Engineer: The target is a DUF4398 domain-containing protein from a Planctomycetota bacterium: MRLGLYVTVMVWLGTAITVGCGGGERRSRSKSSRWKRLQREAQEYCKKGDRSLRTALRLKEERGQTAADPYFRDAREYFQRALGIYEELNRRFPGKFRPMIKEIQDRLYTITKESGFSG

The starting minibinder is: MLEEDIERLLELLRRGASREEVIRELLRIFRRHFPRGDEDEADELWDRLVDYYMREGYPPPPDSGFSMYEISELFEEAAEEVRRERRRRR

The predicted pose of the binder on its target:
């Protein structure tokens, strides 16, 4: 038997527990699970963006623009990734993610103002 | 009545209430209006929250205690607790 079997073993044990039932997986699970997984991914990018932004602002005050700019760049990238995900989610579920989109846009605006260059 | 509960929740968020205070208020709302806490009721409550939030013109100020992603995390925590309460049954 070729490998990939760690996942197979775990699924097999779970399947053995439920094999006799044949009960349906929750059909709506795929819809709910998909948008929740995308939202969780966007949440993680927002956390990273906020950390990078806080670091950038602190370093700008303490050490100047040159020290801060790599962290502003990181924060912008994280928020841009989060924004892309929330925009995709909002296309599929109109209106549900508008507060997150607005919040991220405000963060990106702050980064543009505080990073001070080309922006 | 739901509108009053949501307005109270938004006011808590603006004052920078603790995670525990916000979760308690969310639990109160779920228990009163959405006691099953299943995905359909959680989605409905979220839709109402978003609609009310956007209609009231309450983007959180940058200094508020919670970002919107944090609010969504607290929401899921409260919904799960309601589901746990239902499973415990007396």
């Amino acid at each position: 038997m070729r490998l990939g079997l760690y996942v197979t073993v775990m699924v097999w044990l779970g399947t053995a527990i439920t094999v006799g039932c044949g009960g349906g997986e929750r059909r709506s699970r795929s819809k709910s699970s998909r948008w929740k997984r995308l939202q969780r991914e966007a949440q993680e990018y927002c956390k990273k963006g906020d950390r990078s932004l806080r670091t950038a602002l602190r370093l700008k005050e303490e050490r100047g623009q040159t020290a801060a700019d790599p962290y502003f760049r990181d924060a912008r990238e994280y928020f841009q990734r989060a924004l892309g995900i929330y925009e995709e989610l909002n296309r599929r579920f109109p209106g549900k993610f508008r507060p997150m989109i607005k919040e991220i846009q405000d963060r990106l605006y702050t980064i543009t103002k505080e990073s001070g260059f080309s922006g | 009545m739901l509108e009053e509960d949501i307005e109270r929740l938004l006011e808590l968020l603006r004052r920078g209430a603790s995670r525990e205070e916000v979760i308690r208020e969310l639990l109160r709302i779920f228990r009163r209006h959405f006691p099953r806490g299943d995905e359909d009721e959680a989605d409905e409550l979220w839709d109402r929250l978003v609609d009310y939030y956007m209609r009231e013109g309450y983007p959180p100020p940058p200094d508020s205690g919670f970002s919107m992603y944090e609010i969504s995390e607290l929401f899921e925590e409260a919904a799960e607790e309601v589901r746990r309460e239902r499973r415990r049954r007396r």

Analyst: Every structure and binding outcome here is computed, and none has been checked by experiment.

Engineer: Does P59A reduce the binder's affinity for the target?

Analyst: No, it is predicted to raise it. The binder's loop residue Pro59 rests against the target's Lys102, while alanine has no lasting contact. The binder shifts, and its Tyr53 gains a hydrogen bond to the target's Glu103, perhaps because the loop is less constrained. This candidate becomes the reference, the design that is edited next and used for comparison.

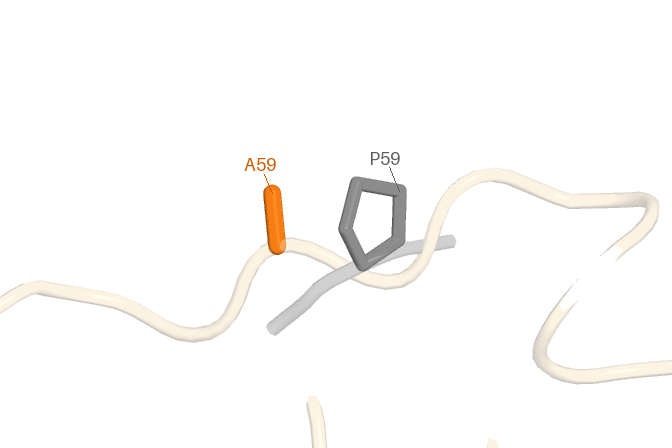
The P59A site, with no target residue near enough to draw; close-ups show old side chains in gray, new ones in orange and target residues in blue. Each close-up shows one of several predicted models, with close polar atoms joined by dashes; the text goes by what most predictions agree on, which may be fewer bonds.

Engineer: Tell me whether A42R, S67T, F75D and R83M together affect binding.

Analyst: They seem to: predicted binding weakens sharply, and the binder cannot be placed reliably. Its Ala42 in helix 3 and Phe75 in helix 4 have no regular target contact, and Ser67 and Arg83 only graze the target. New charges at 42 and 75 might disturb the binder's fold, but no substitution is isolated.

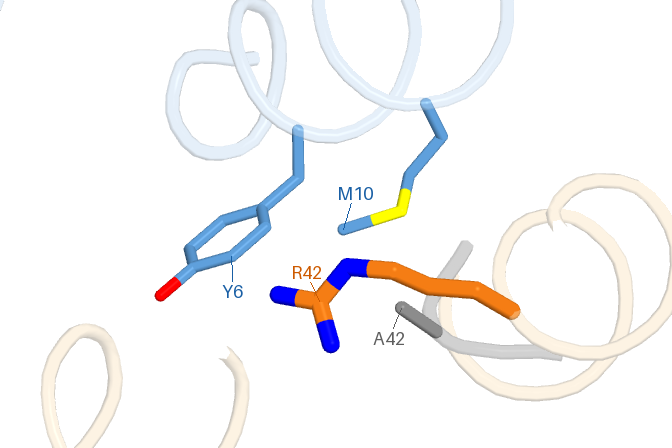
A42R, overlaid on the earlier pose, near the target's Tyr6 and Met10.

Engineer: Will Y69H with E76L let the binder engage the target more strongly?

Analyst: No, far less strongly in the prediction, with no dependable pose. In the reference's helix 4, Tyr69 lies against the target's Cys46, Lys47 and Asp50 and hydrogen-bonds to Asp50, while Glu76 forms a salt bridge with the target's Arg40. Histidine is smaller and leucine uncharged, so either could be responsible.

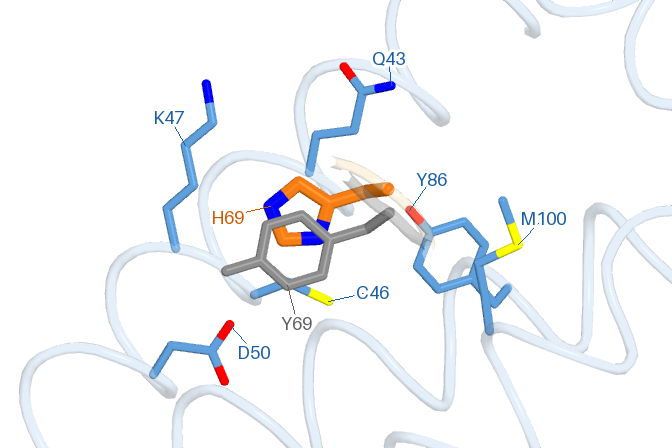
Y69H among target residues including Cys46, Lys47 and Asp50.

Engineer: What is the net effect of giving the reference M54E?

Analyst: A net loss in predicted binding. Met54, in the binder's helix 3, sits against the target's Arg98 and Pro99. Glutamate forms a salt bridge with Arg98 but gives up the proline contact, and the binder moves, losing its Tyr53 bond to the target's Glu103. In this setting the charge pair apparently does not cover those losses.

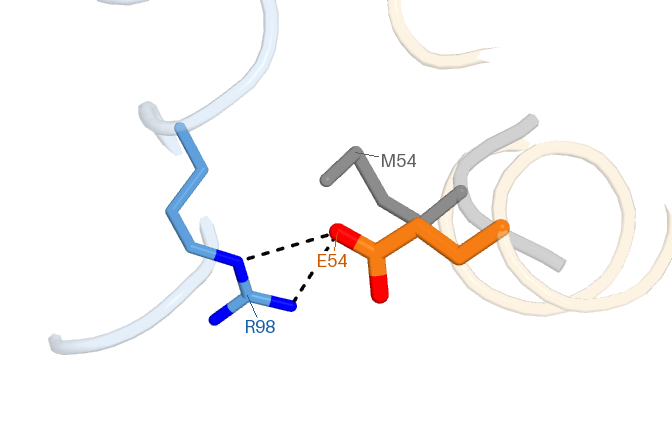
M54E beside the target's Arg98.

Engineer: Describe the binding consequence of E76W.

Analyst: Decline, as modelled. Tryptophan in helix 4 trades the salt bridge with the target's Arg40 for contact with the target's Val7. The pose changes, and the binder's Glu73 leaves the target's Gln43. An acid seems to suit this polar stretch better than a bulky ring.

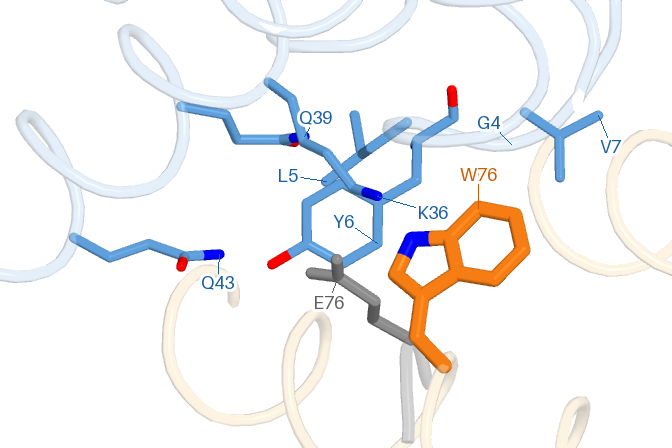
E76W with target residues including Val7, Lys36, Gln39 and Gln43.

Engineer: Does D47S reduce the binder's affinity?

Analyst: Yes, it reduces predicted affinity greatly. Asp47, in the binder's helix 3, lies against the target's Lys96 and pairs with its charge. The short, neutral serine holds no contact, the binder shifts, and its Tyr53 loses the bond to the target's Glu103. That salt bridge probably helps hold the helix in place.

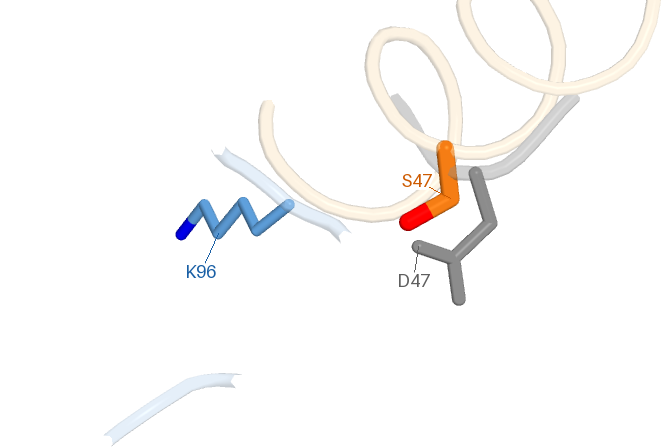
D47S beside the target's Lys96.

Engineer: Tell me whether D47S combined with Y69L affects binding.

Analyst: It seems to: modelled binding is much weaker, and no trustworthy pose emerges. Serine again removes the acid facing the target's Lys96, and leucine lacks the ring and hydroxyl that the binder's Tyr69 brings to the target's Cys46, Lys47 and Asp50. D47S is very costly alone, so leucine's share is unclear.

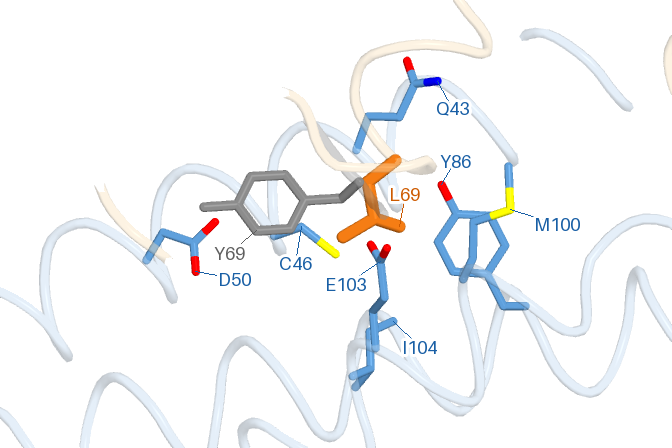
Y69L among target residues including Cys46, Asp50 and Tyr86.

Engineer: Will E76Y with E77D let the binder engage more strongly?

Analyst: No, the prediction is far weaker engagement. In helix 4, Tyr76 meets the target's Trp35 and Lys36 in place of the Arg40 salt bridge, and position 77 has no stable contact either way. The shifted binder links its Glu39 to the target's Lys36 and its Ser72 to the target's Gln39. However, its Asp43 loses a salt bridge to the target's Lys96, and its Glu73 leaves the target's Gln43. The gains apparently fall well short.

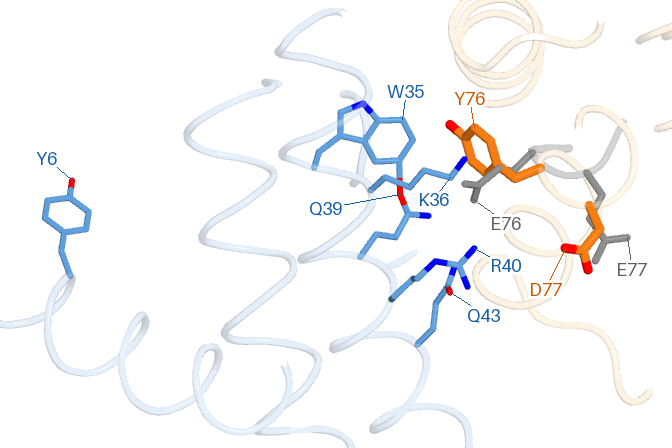
E76Y and E77D with target residues including Trp35, Lys36 and Arg40.

Engineer: What is the net effect of M68E on the reference?

Analyst: A large predicted loss, with the binder's placement left uncertain. Met68, in its helix 4, nestles against the target's Pro99, Met100 and Glu103, with a backbone hydrogen bond to Glu103. Glutamate would put a charge against nonpolar side chains and beside another acid, which probably explains the drop.

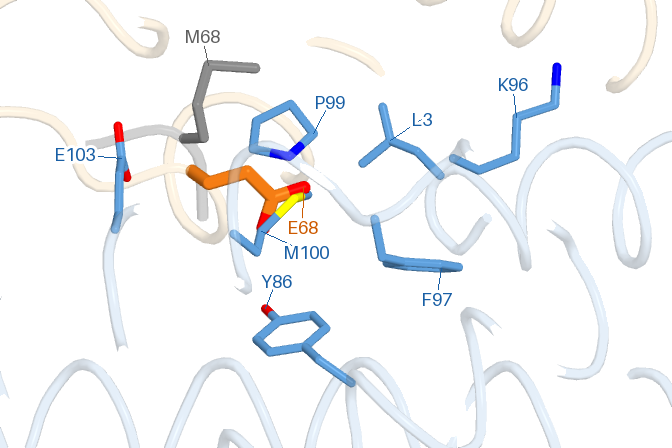
M68E, overlaid on the earlier pose, near the target's Pro99, Met100 and Glu103.

Engineer: What is the binding consequence of S67D?

Analyst: Decline, and a steep one in the prediction. The binder's loop residue Ser67 only brushes the target's Glu103 and Arg107. Aspartate forms a salt bridge with Arg107 but also comes close to the target's Asp50 and Glu103, where repulsion likely outweighs it. The binder moves, and its Asp43 and Glu73 part from the target's Lys96 and Gln43, respectively.

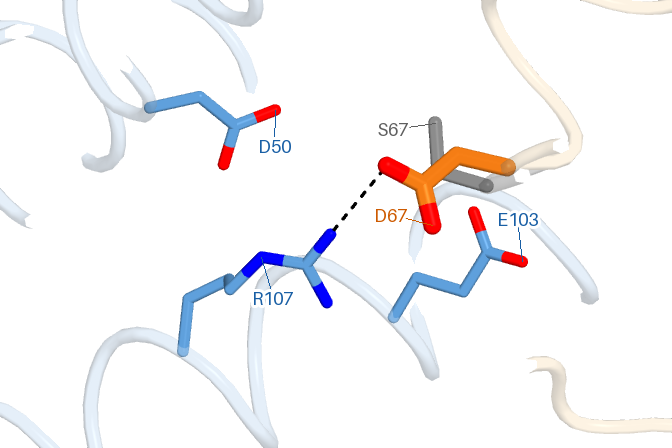
S67D with the target's Asp50, Glu103 and Arg107.

Engineer: Do M1S, L13R, E20R and P62I together reduce affinity?

Analyst: No, they raise predicted affinity, and this candidate becomes the reference. None of the replaced residues holds a steady target contact. Now Arg13 in helix 1 pairs with the target's Glu103. Ile62, in a loop, settles against the target's Asp50, Leu53 and Arg107, with a backbone hydrogen bond to the target's Arg54. Ser1 and Arg20 remain unengaged.

In the shifted pose, the binder's Tyr69 leaves the target's Lys47, reaches Ile104 and hydrogen-bonds to Arg107, though the binder's Glu70 nears the like-charged target Asp50. Arg13 and Ile62 are plausible contributors, but neither is tested alone.

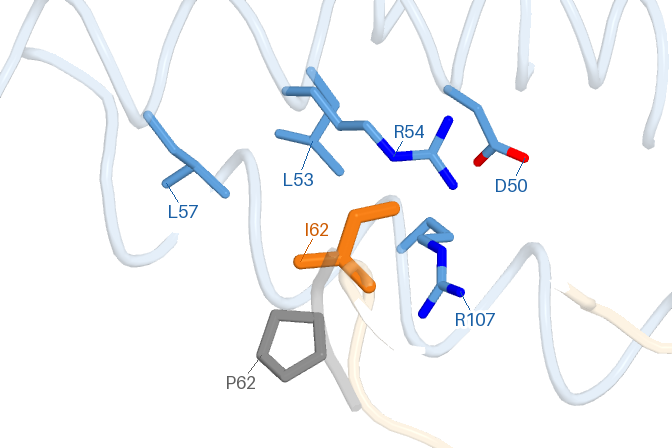
P62I with the target's Asp50, Leu53, Arg54, Leu57 and Arg107.

Engineer: Tell me whether Y58T with E76F affects binding.

Analyst: It seems to: computed binding weakens. In the binder's loop, Tyr58 skims the target's Lys102 and Glu103, and threonine skims only Glu103. Phenylalanine at 76 loses glutamate's faint contact with the target's Lys36. The cost may be indirect: as the pose shifts, the binder's Tyr69 picks up the target's Gln43 but loses its packing with Asp50 and Ile104 and its bond to Arg107.

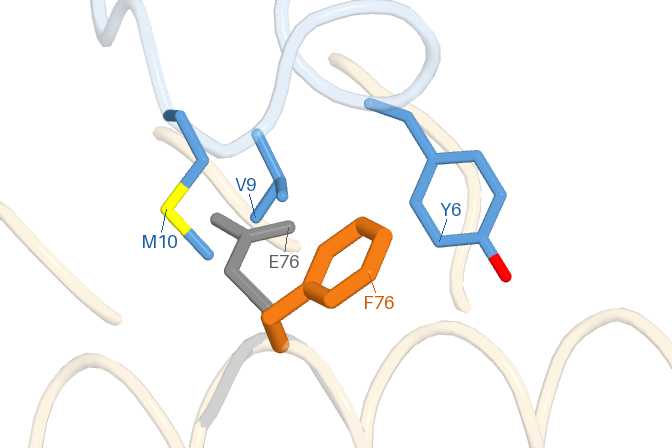
E76F near the target's Tyr6, Val9 and Met10.

Engineer: Will M54E with Y69W let the binder engage more strongly?

Analyst: Yes, more strongly by prediction, making this the new reference. The binder's Glu54 again trades packing for a salt bridge with the target's Arg98. Trp69 gives up tyrosine's hydrogen bonds and its contact with the target's Asp50 and Tyr86. It keeps Cys46 and Ile104 and spreads over Phe79, Glu103 and Arg107, while the binder's Ile62 adds packing with the target's Arg54.

The broader ring may fit this partly nonpolar patch better. M54E alone did worse on an earlier reference, but the surroundings have changed, so the credit stays with the pair.

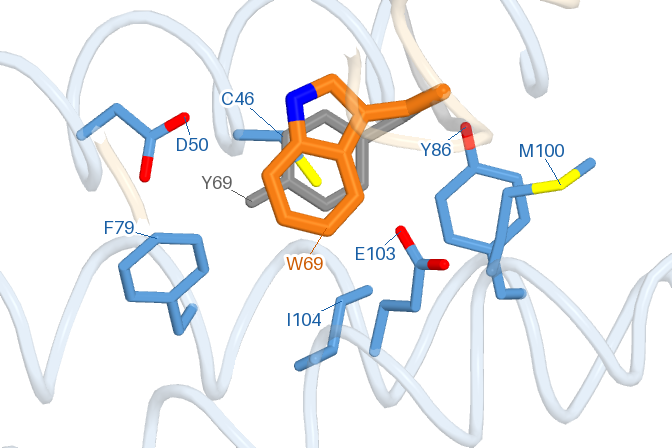
Y69W among target residues including Cys46, Phe79, Glu103 and Ile104.

Engineer: What is the net effect of introducing P61S?

Analyst: Essentially no net effect on predicted binding, so the reference stays. The binder's loop residue Pro61 has no consistent contact, and serine just grazes the target's Asp106 and Arg107. Contact with the target's Glu103 passes from the binder's Ala59 to its Pro60, seemingly an even exchange.

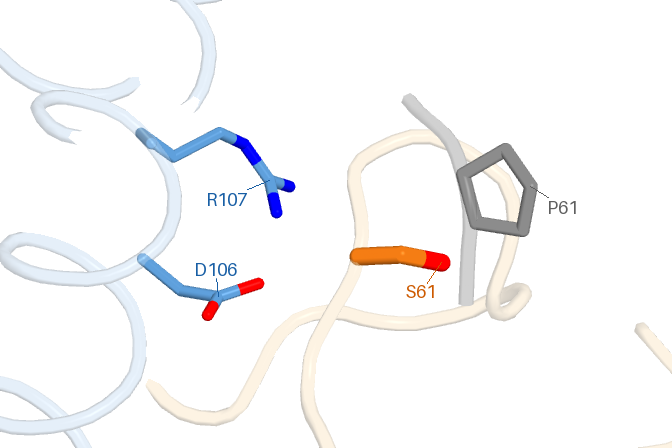
P61S near the target's Asp106 and Arg107.

Engineer: Give me a verdict on the binding consequence of E54K with S72Y.

Analyst: Decline, predicted to be large. Lysine in helix 3 turns the salt bridge with the target's Arg98 into a meeting of positive charges. In helix 4, Tyr72 exchanges serine's hydrogen bond to the target's Gln43 for one to Gln39, and leans on Gln39 and Met100. The binder's Ile62 also loses its backbone bond to the target's Arg54. Repulsion is a likely factor, though tyrosine's bulk may matter too.

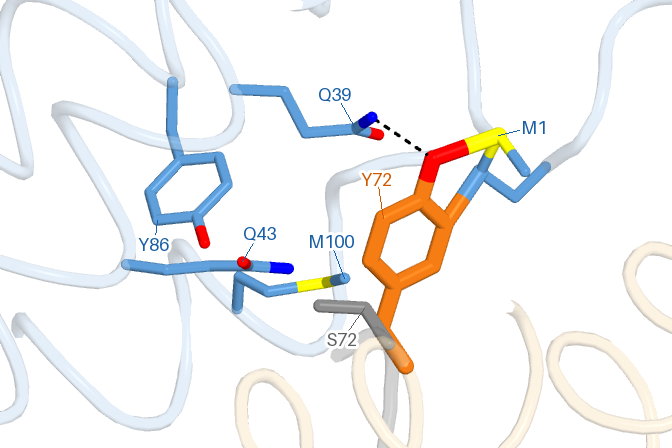
S72Y with target residues including Gln39, Gln43 and Met100.

Engineer: Do D43E, I62V, D63A and E76I together reduce affinity?

Analyst: Yes, predicted affinity falls substantially. In the binder's loop, the smaller Val62 keeps only the target's Leu53, and Ala63 loses aspartate's salt bridge to the target's Arg54. Ile76 cannot make glutamate's hydrogen bond to the target's Gln39, and position 43 in helix 3 swaps a light touch on the target's Lys96 for one on its N-terminus. The binder shifts, and its Ala59 leaves the target's Glu103. The loop's weaker grip may matter, but the effects cannot be separated.

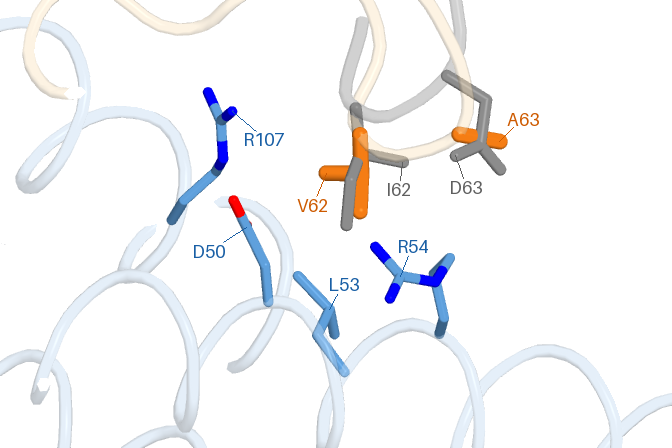
I62V and D63A with the target's Asp50, Leu53, Arg54 and Arg107.

Engineer: Which design comes out best overall?

Analyst: The one carrying P59A, then M1S, L13R, E20R and P62I, then M54E and Y69W. It is predicted to bind far better than the start, with a confidently modelled interface. Its sequence is: SLEEDIERLLELRRRGASRREVIRELLRIFRRHFPRGDEDEADELWDRLVDYYEREGYAPPIDSGFSMWEISELFEEAAEEVRRERRRRR

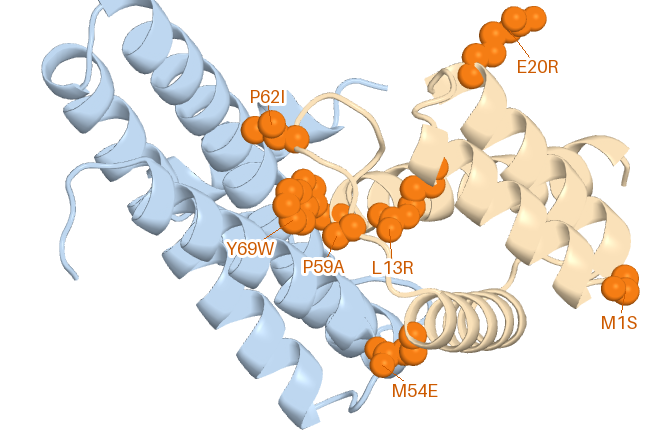
The final complex, with the target pale blue, the binder pale orange and side chains that differ from the start as orange spheres.

Engineer: What does this target want from a binder?

Analyst: The predictions favor nonpolar packing surrounded by matched charges. The binder's Trp46, Val50, Tyr53 and Met68 cover the target's Pro99 and Met100. A large aromatic at binder position 69 lies against the target's Cys46, Phe79 and Ile104, and isoleucine at 62 reaches the target's Leu53.

Around these, the favored design sets its Asp47, Glu54, Asp63 and Glu73 against the target's Lys96, Arg98, Arg54 and Lys47, respectively. Its Arg13 and Tyr53 engage the target's Glu103, helped by alanine at 59, and its Ser72 and Glu76 hydrogen-bond to the target's glutamines. Support is firmest for Asp47, Met68, Ala59 and Glu76, each examined by a single substitution.

The predictions argue against removing the binder's acid at 47, adding one at 67 or 68, or putting bulky nonpolar residues at 76. Lysine at 54 and smaller residues at 62 or 69 also fare poorly, though only alongside other changes. A new salt bridge is no guarantee of better predicted binding when it displaces packing or brings like charges together.